Antibody Fv designs against a bacterial polymer-forming cytoskeletal protein

The antibody covers a run of beta strands on its target, a bacterial polymer-forming cytoskeletal protein. This surface mixes exposed hydrophobic side chains with glycines and with polar and charged residues. All structures and binding effects described here are computed, and none has been measured.

Target sequence: MADKQEGLSIIDKGFEMEGTLNVKGKLIICGTVRGTLIGDQVVTAPGSRVFAQANVREMIIRGYFEGDITACESLQILNTGHFLGKIICKNLTVEAGGRLNGGVTPLNSKDAHSPADTIIAAKGMNSGLQQTEDNTEETDPSKPG

Starting Fv: VH: QVQLQESGPGLVKPSETLSLTCTVSGFSVSYNWLHWVRQAPGKGLEWLGVIVNFENTYYNTPFTSRLTISVDTSKNQFSLKLSSVTAADTAVYYCARTGSTYFDHWGQGTLVTVSS VL: EIVLTQSPDFQSVTPKEKVTITCRASQSVSRFLHWYQQKPDQSPKLLIKHASQSVSGIPSRFSGSGSGTDFTLTINSLEAEDAATYYCQQGLQLPYTFGQGTKLEIK

Predicted complex (target, then binder):
Amino acid sequence: MADKQEGLSIIDKGFEMEGTLNVKGKLIICGTVRGTLIGDQVVTAPGSRVFAQANVREMIIRGYFEGDITACESLQILNTGHFLGKIICKNLTVEAGGRLNGGVTPLNSKDAHSPADTIIAAKGMNSGLQQTEDNTEETDPSKPG
Amino acid sequence: QVQLQESGPGLVKPSETLSLTCTVSGFSVSYNWLHWVRQAPGKGLEWLGVIVNFENTYYNTPFTSRLTISVDTSKNQFSLKLSSVTAADTAVYYCARTGSTYFDHWGQGTLVTVSS
Amino acid sequence: EIVLTQSPDFQSVTPKEKVTITCRASQSVSRFLHWYQQKPDQSPKLLIKHASQSVSGIPSRFSGSGSGTDFTLTINSLEAEDAATYYCQQGLQLPYTFGQGTKLEIK
Repeated sequence: MADKQEGLSIIDKGFEMEGTLNVKGKLIICGTVRGTLIGDQVVTAPGSRVFAQANVREMIIRGYFEGDITACESLQILNTGHFLGKIICKNLTVEAGGRLNGGVTPLNSKDAHSPADTIIAAKGMNSGLQQTEDNTEETDPSKPG
Repeated sequence: QVQLQESGPGLVKPSETLSLTCTVSGFSVSYNWLHWVRQAPGKGLEWLGVIVNFENTYYNTPFTSRLTISVDTSKNQFSLKLSSVTAADTAVYYCARTGSTYFDHWGQGTLVTVSS
Repeated sequence: EIVLTQSPDFQSVTPKEKVTITCRASQSVSRFLHWYQQKPDQSPKLLIKHASQSVSGIPSRFSGSGSGTDFTLTINSLEAEDAATYYCQQGLQLPYTFGQGTKLEIK
């Protein structure tokens, strides 16, 4: 990480955007974003709404995010954050009060040929976040059969 | 505006490599979840794999040793290579994109026949 | 892998009838279940996303319901152009999987 293109970009409350957003440095989203999001460090504020496919190094979710996220270092869902969709990341943290409804696959830093092959690779990077999908509380997987 | 189009040979000999290209317009191959799905004649849809953000690949278990999905960012294309094909690999091959876990756009499909 | 089983495999129906197609998942997929229509020699077309959400451009006669393991696609008043094969797809986890398909024909 020798790239020195650091900056701060802010999509403020009340701003709505649709399209491809490619941002170097830190991006803070307080408004609404739809489409494709490419960033380095992205933080969403409480009250923000993002409907996107995202590719980031690091993301912190404090608002509503629906879509797909690839986070090559970390994804954090804080106490006001709400995520719906699919996550591929090395490290995932969900703070108490945060909500995750979707599937999680650990990011394989080598060639990934199957989701089943990623379970062992996550042991040192995923601090024991459940490999279960977000369907154990909000759904009823325990059926009589 | 968003479009995907498959191209490649329609006939491939057994034991050779099936190679297809998907040309994309209206979005970038570098920043999307891009899939290959196939359908044998008269059969259902079978997911083959995905390339995520131009470099992270995930393949369905039966194909892990034979399948390669890759991206050419300069041409806004992504490709499928399936090695050591047999008659069982005869199918219509689709390239497709997902948004929020569902396939929102599909190519037209291209029939590939594996025959001597 | 999550197996999706559709019912019925085939149904011959009269126009204006109500048609119900079911999809059962081998384990919970929450609401990450999507429905597609495929006509002969065409690519699949998204009908319903996230179990019950409508898709722009899709006639209102198509609706979906369910959560967890049991899902239903309903066509409230079948039209002739609805003759097609219908698939469910789960998007909860990779590998994504499809049901085996339900073929509808018009009598």

Numbering is sequential along each chain and follows no antibody scheme. At the start, heavy-chain Trp33 lies across target Asp68, Lys86 and Ile88, heavy-chain Tyr31 meets target Thr36 and Ile38, and light-chain Phe32 covers target Leu84, Gly85, Asn101 and Gly102. Each design is made from the best so far, the incumbent, and compared with it.

Design 1. Serine in place of heavy-chain Thr101, with isoleucine, leucine and glutamate in place of light-chain Arg31, Pro95 and Tyr96, makes predicted binding stronger. As the Fv repositions, light-chain Glu96 forms a salt bridge with target Lys86, which the tyrosine only grazed. Light-chain Ile31 meets target Leu84, where arginine had no lasting partner, and light-chain Leu95 brushes target Ala112. Heavy-chain Ser101 trades contact with target Gly85 for a hydrogen bond from its backbone to target Asp68. Charge pairing and hydrophobic contact are plausible gains, though no mutation is isolated. All four carry forward.

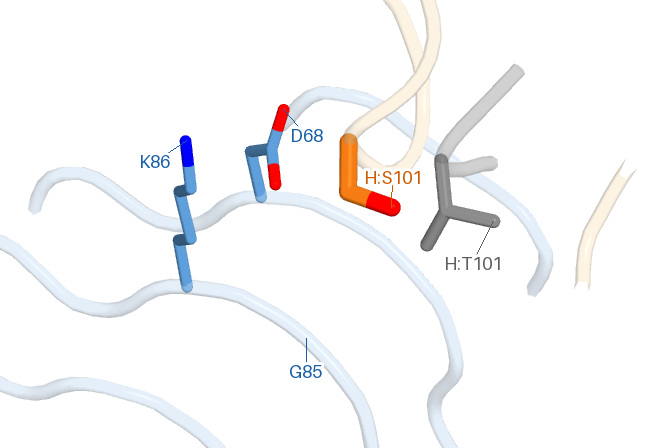
Serine in place of heavy-chain Thr101 near target Asp68, Gly85 and Lys86, with the old side chain gray, the new one orange and target residues blue. Dashes in these pictures mark polar contacts in a single prediction; some don't hold up in repeat predictions, and the text doesn't count them.

Design 2. With arginine back in place of light-chain Ile31 and tyrosine in place of light-chain Glu96, the Fv is far less likely to bind, by the model. No reliable placement emerges. The reversions remove the hydrophobic partner of target Leu84 and the countercharge to target Lys86, suggesting that at least one of these pairings matters greatly. The incumbent stays.

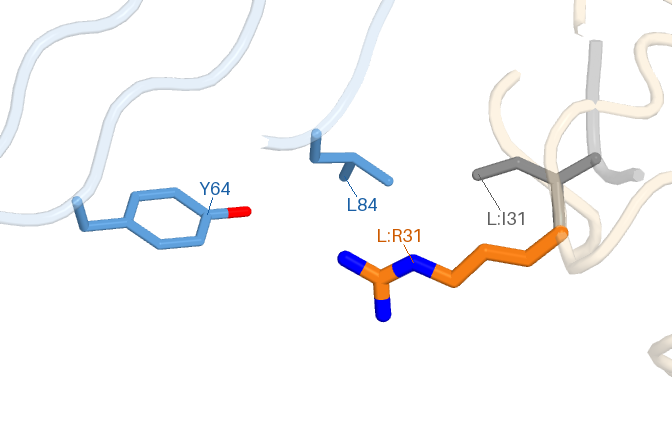
Arginine in place of light-chain Ile31, with target Tyr64 and Leu84.

Design 3. Leucine in place of heavy-chain Ser101, with aspartate and isoleucine in place of light-chain Lys49 and Leu95, has a strongly negative predicted effect. The complex is too uncertain to read. Leucine may crowd the spot where the serine's backbone bonds to target Asp68, but the charge reversal in the framework could also contribute, although that lysine has no stable target contact. None is kept.

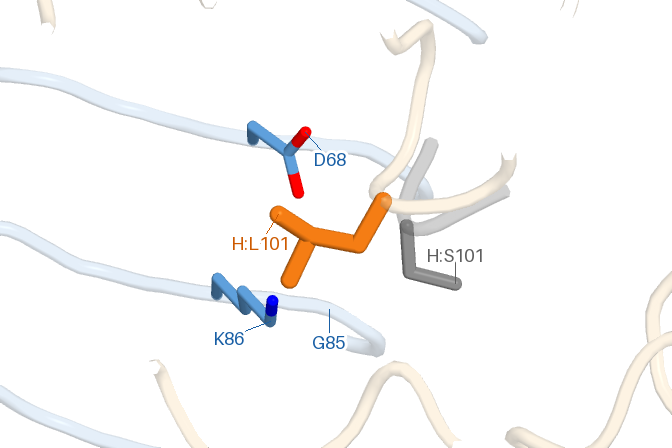
Leucine in place of heavy-chain Ser101, laid onto the earlier pose beside target Asp68, Gly85 and Lys86.

Design 4. Phenylalanine and serine in place of heavy-chain Tyr31 and Thr57, with arginine and tryptophan in place of light-chain Leu92 and Leu95, leave predicted binding about the same. In an altered pose, heavy-chain Phe31 keeps target Ile38 and adds Asn55, while heavy-chain Ser57 loses the threonine's hydrogen bond to the backbone of target Lys110. Light-chain Arg92 preserves contact with target Gly102 and a bond to Gly103 that involves only backbone atoms. The tryptophan finds no regular partner. Gains and losses may cancel, and the incumbent stands.

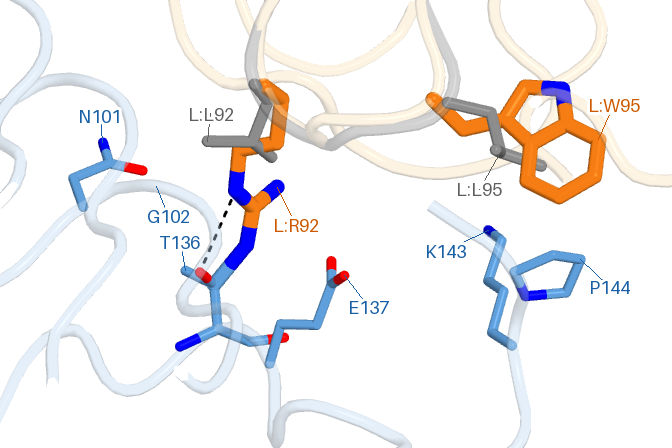
Arginine and tryptophan in place of light-chain Leu92 and Leu95, with the old binder laid onto the new pose near target Asn101, Gly102 and Glu137.

Design 5. Alanine in place of heavy-chain Tyr31 makes the modelled interaction stronger. The methyl group still reaches target Ile38, and the Fv resettles so that the backbone of heavy-chain Ser30 bonds to target Asn55 and heavy-chain Ser101 rests against target Lys86. The ring is dispensable in this setting, and the benefit may come from the repositioning. This becomes the incumbent.

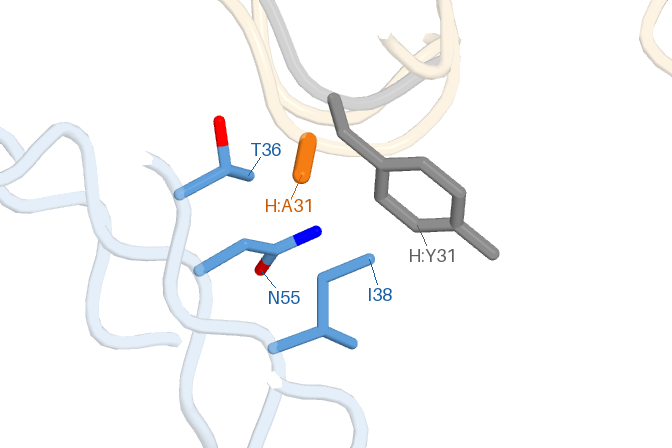
Alanine in place of heavy-chain Tyr31, with target Thr36, Ile38 and Asn55.

Design 6. For glutamine in place of heavy-chain Asn32 and serine in place of light-chain Gln93, the predicted effect is positive. The asparagine lay against target Gln53, whereas the longer glutamine hydrogen-bonds to target Thr36. Light-chain Ser93 keeps its predecessor's backbone bond to target Lys86. Heavy-chain Asn53 gains a bond to target Thr70, while the contacts gained in design 5 disappear. The new polar pairings may explain the improvement, and both mutations carry forward.

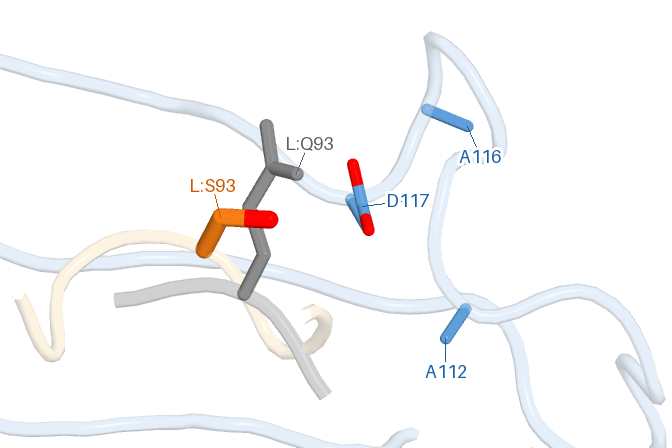
Serine in place of light-chain Gln93, with target Ala112, Ala116 and Asp117.

Design 7. With leucine and glutamine in place of heavy-chain Ala31 and Thr98, and glycine and phenylalanine in place of light-chain Ser30 and Leu95, predicted binding is much weaker. The larger residues all add contacts: leucine with target Thr36, glutamine with target Asp68 and Lys86, and phenylalanine with target Ala112 and Ser114. However, glycine gives up the serine's hydrogen bond to target Asn101, and heavy-chain Ser100 loses its backbone bond to target Asp68. These losses may outweigh the additions. The set is dropped.

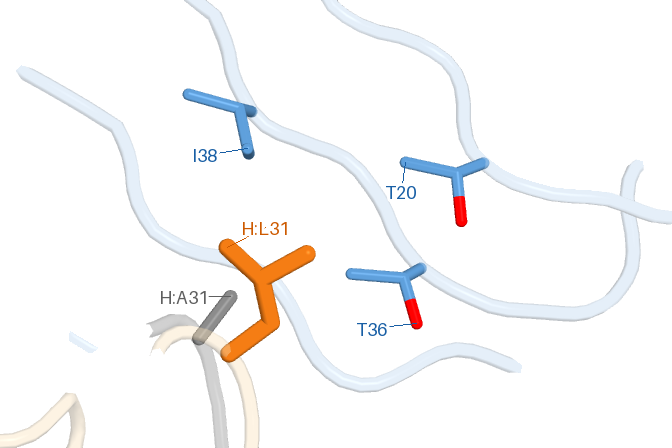
Leucine in place of heavy-chain Ala31, with target Thr20, Thr36 and Ile38.

Design 8. Phenylalanine and valine in place of heavy-chain Ala31 and Asn53, plus glutamate in place of light-chain Gln53, weaken the modelled interaction. Phenylalanine retains target Ile38 and bonds through its backbone to target Asn55, while the glutamate, like the glutamine, stays unengaged. Valine touches target Thr70 but lacks the asparagine's amide, and heavy-chain Trp33 bonds to that threonine instead. Heavy-chain Ser100 again loses its bond to target Asp68, a possible cause of the decline. The incumbent remains.

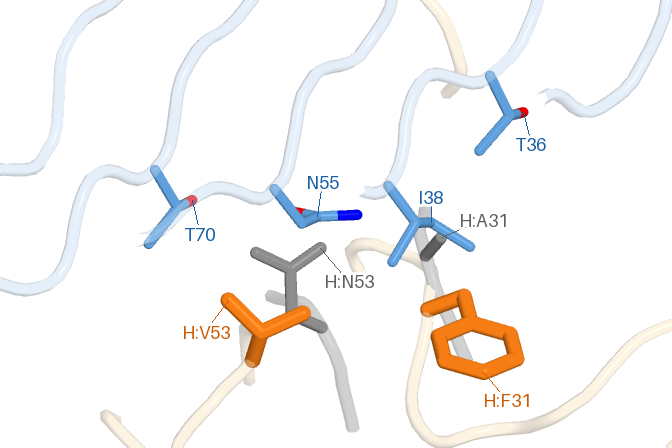
Phenylalanine and valine in place of heavy-chain Ala31 and Asn53, with target Thr36, Ile38, Asn55 and Thr70.

Design 9. Proline in place of heavy-chain Tyr58 and isoleucine in place of light-chain Phe32 have a roughly neutral predicted effect. Proline meets target Ala112 instead of Ile88 and Thr105. Isoleucine keeps target Asn101 and Gly102 but leaves Leu84 and Gly85. The Fv moves and gains heavy-chain contacts with target Gln53 and Glu66, which may compensate for the missing rings. Neither mutation is adopted.

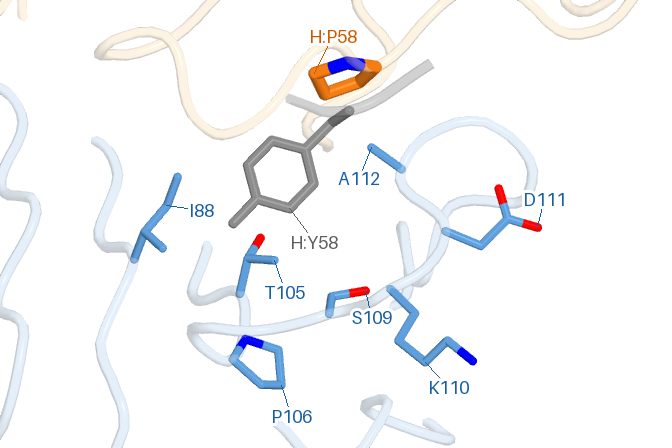
Proline in place of heavy-chain Tyr58, with target residues including Ile88, Thr105 and Ala112.

Design 10. Tyrosine and alanine in place of heavy-chain Ala31 and Ser100, with glutamine in place of light-chain Phe32, make the Fv more likely to bind, by the model. Heavy-chain Ala100 keeps the backbone bond to target Asp68 and settles against target Glu66 and Gly67, where a methyl group plausibly suits the close approach a glycine allows. Light-chain Gln32 exchanges broad aromatic contact for a hydrogen bond to the backbone of target Asn101, and light-chain His50 now meets target Leu84. The tyrosine spans target Ile38 and Asn55, but given design 5, its return need not be what helps. All three enter the incumbent.

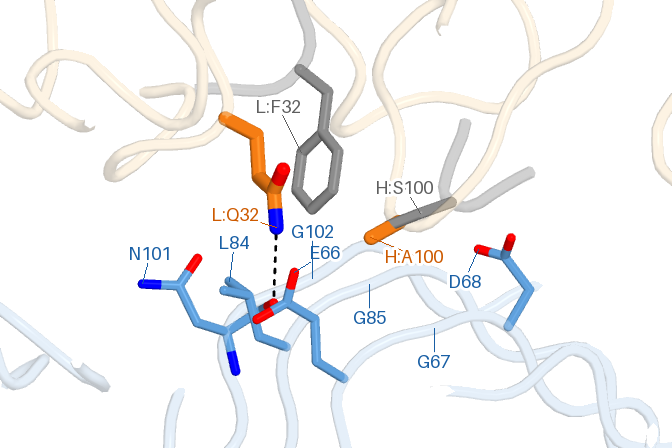
Alanine in place of heavy-chain Ser100 and glutamine in place of light-chain Phe32, with target Glu66, Gly67, Asp68, Leu84 and Asn101.

Design 11. With isoleucine and proline in place of light-chain Leu92 and Leu95, the modelled interaction gets weaker. Isoleucine keeps target Gly102 and Ile120 and swaps close contact with target Gly103 for a bond between backbones. Proline loses the leucine's contact with target Pro115. The backbone bond to target Lys86 passes from light-chain Ser93 to light-chain Gly91, so beta branching or proline's rigidity may be reshaping the loop unfavorably. Both leucines stay.

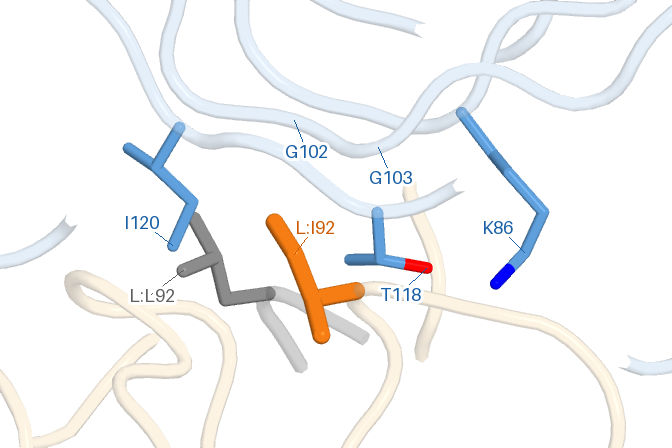
Isoleucine in place of light-chain Leu92, with target Lys86, Gly102, Gly103, Thr118 and Ile120.

Design 12. Phenylalanine in place of heavy-chain Tyr59, with leucine and threonine in place of light-chain Gly91 and Ser93, has a large negative predicted effect. Phenylalanine still skims target His113, leucine only grazes target Lys86, and threonine keeps the backbone bond to that lysine, so the local contacts explain little. Heavy-chain Ala100 does lose its bond to target Asp68, perhaps because added bulk disturbs the neighboring loop. The incumbent is retained.

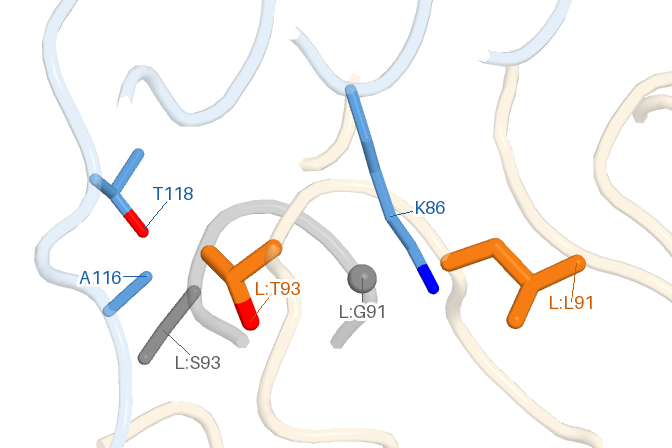
Leucine and threonine in place of light-chain Gly91 and Ser93, with target Lys86, Ala116 and Thr118.

Design 13. Tyrosine and isoleucine in place of heavy-chain Gln32 and Trp33, with aspartate and glycine in place of light-chain Ser30 and Ser93, make predicted binding far weaker. There is no dependable structure to inspect. The mutations remove the amide that bonds to target Thr36 and the ring that spans target Asp68, Lys86 and Ile88. They also put a negative charge where light-chain Ser30 bonds to target Asn101 and Glu137. Any of these could hurt, and nothing is carried forward.

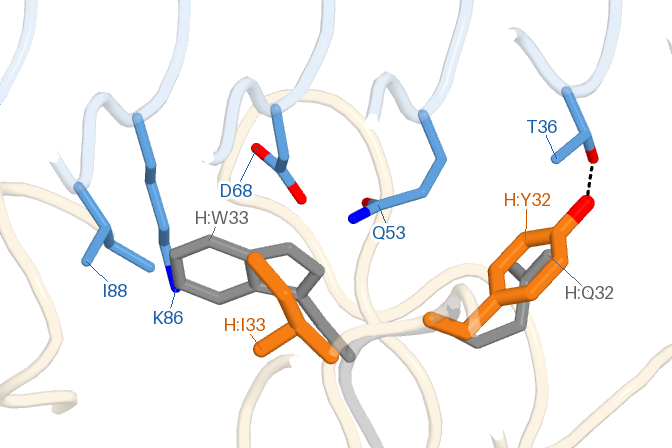
Tyrosine and isoleucine in place of heavy-chain Gln32 and Trp33, with target Thr36, Gln53, Asp68, Lys86 and Ile88.

Design 14. With phenylalanine, isoleucine and aspartate in place of heavy-chain Tyr31, Thr98 and Ala100, and aspartate in place of light-chain Leu92, the model finds binding much less likely. The Fv's position is unresolved. One aspartate would face acidic target Glu66 and Asp68, and the other would replace a hydrophobic contact with target Ile120. Repulsion and buried charge seem likelier causes than the phenylalanine, which design 4 tolerates. The incumbent holds.

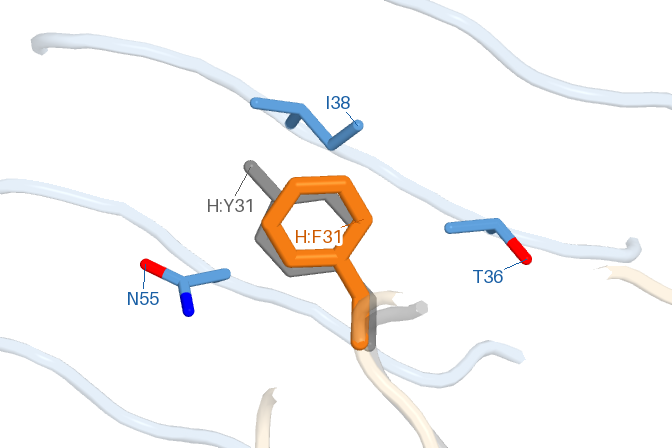
Phenylalanine in place of heavy-chain Tyr31, laid onto the earlier pose beside target Thr36, Ile38 and Asn55.

Design 15. Arginine in place of heavy-chain Gly99 and lysine in place of light-chain Gly91 sharply weaken the modelled interaction. Both glycines made only glancing contact. Arginine now lies against target Gly35 and Gln53, and lysine against the like-charged target Lys86. Light-chain Gly91 is also enlarged in design 12, so limited room or a need for glycine's flexibility would fit both results, though neither isolates it. The glycines are kept.

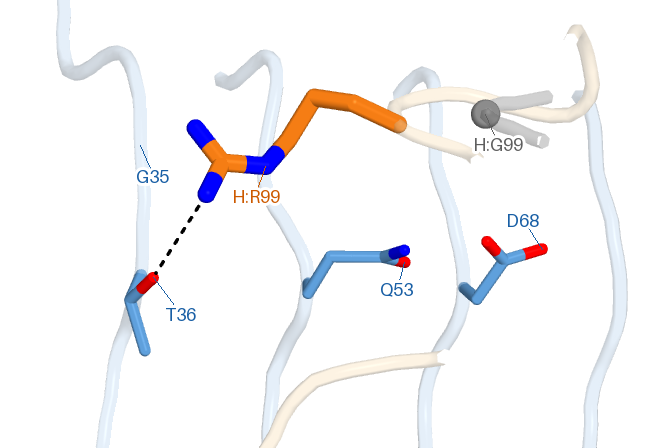
Arginine in place of heavy-chain Gly99, with target Gly35, Thr36, Gln53 and Asp68.

Design 16. Alanine in place of heavy-chain Thr57 and aspartate in place of light-chain Glu96 leave predicted binding essentially unchanged. Alanine loses the threonine's hydrogen bond to target His113, while aspartate preserves the salt bridge with target Lys86. The acid's charge appears to matter more than its length, and the histidine bond seems expendable. Neither mutation is taken up.

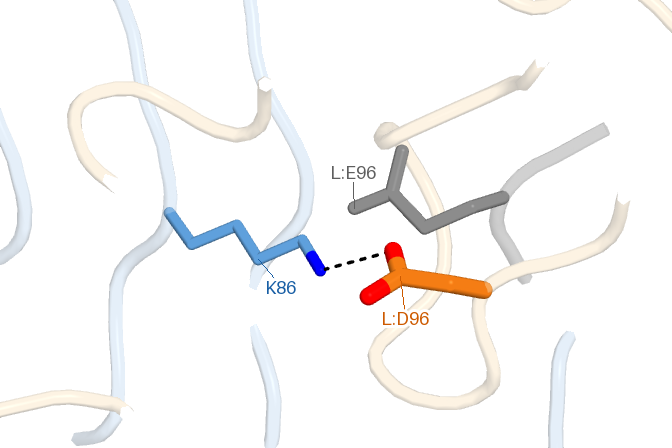
Aspartate in place of light-chain Glu96, with target Lys86.

The best overall is design 10, which includes mutations inherited from designs 1 and 6 and has far stronger predicted binding than the start. It carries heavy-chain Gln32, Ala100 and Ser101, and light-chain Ile31, Gln32, Ser93, Leu95 and Glu96.

Final Fv: VH: QVQLQESGPGLVKPSETLSLTCTVSGFSVSYQWLHWVRQAPGKGLEWLGVIVNFENTYYNTPFTSRLTISVDTSKNQFSLKLSSVTAADTAVYYCARTGASYFDHWGQGTLVTVSS VL: EIVLTQSPDFQSVTPKEKVTITCRASQSVSIQLHWYQQKPDQSPKLLIKHASQSVSGIPSRFSGSGSGTDFTLTINSLEAEDAATYYCQQGLSLLETFGQGTKLEIK

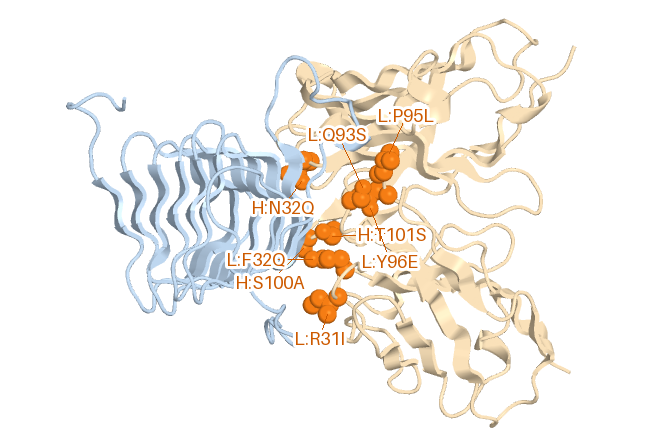
The whole final complex, with the target pale blue, the binder pale orange and side chains that differ from the start as orange spheres.

The predictions favor an interface centered on target Lys86 and Asp68, although most of the evidence comes from grouped mutations. They favor an acid at light-chain 96 to pair with the lysine, tryptophan retained at heavy-chain 33, and small, uncharged residues at heavy-chain 100 and 101, with the backbone of the former bonded to the aspartate. Around this center, the preferred design sets aliphatic side chains at light-chain 31, 92 and 95 against target Leu84, Ile120 and Pro115. Amides at heavy-chain 32 and 53 bond to target Thr36 and Thr70, and neutral polar residues at light-chain 30 and 32 bond to target Asn101. Heavy-chain 31 can reach target Ile38 with either a small or an aromatic side chain.

The predictions argue against an acid facing target Glu66 and Asp68, and against bulk in place of light-chain Gly91 or heavy-chain Gly99. They also disfavor extra contacts gained at the cost of the backbone bond from heavy-chain 100 to target Asp68.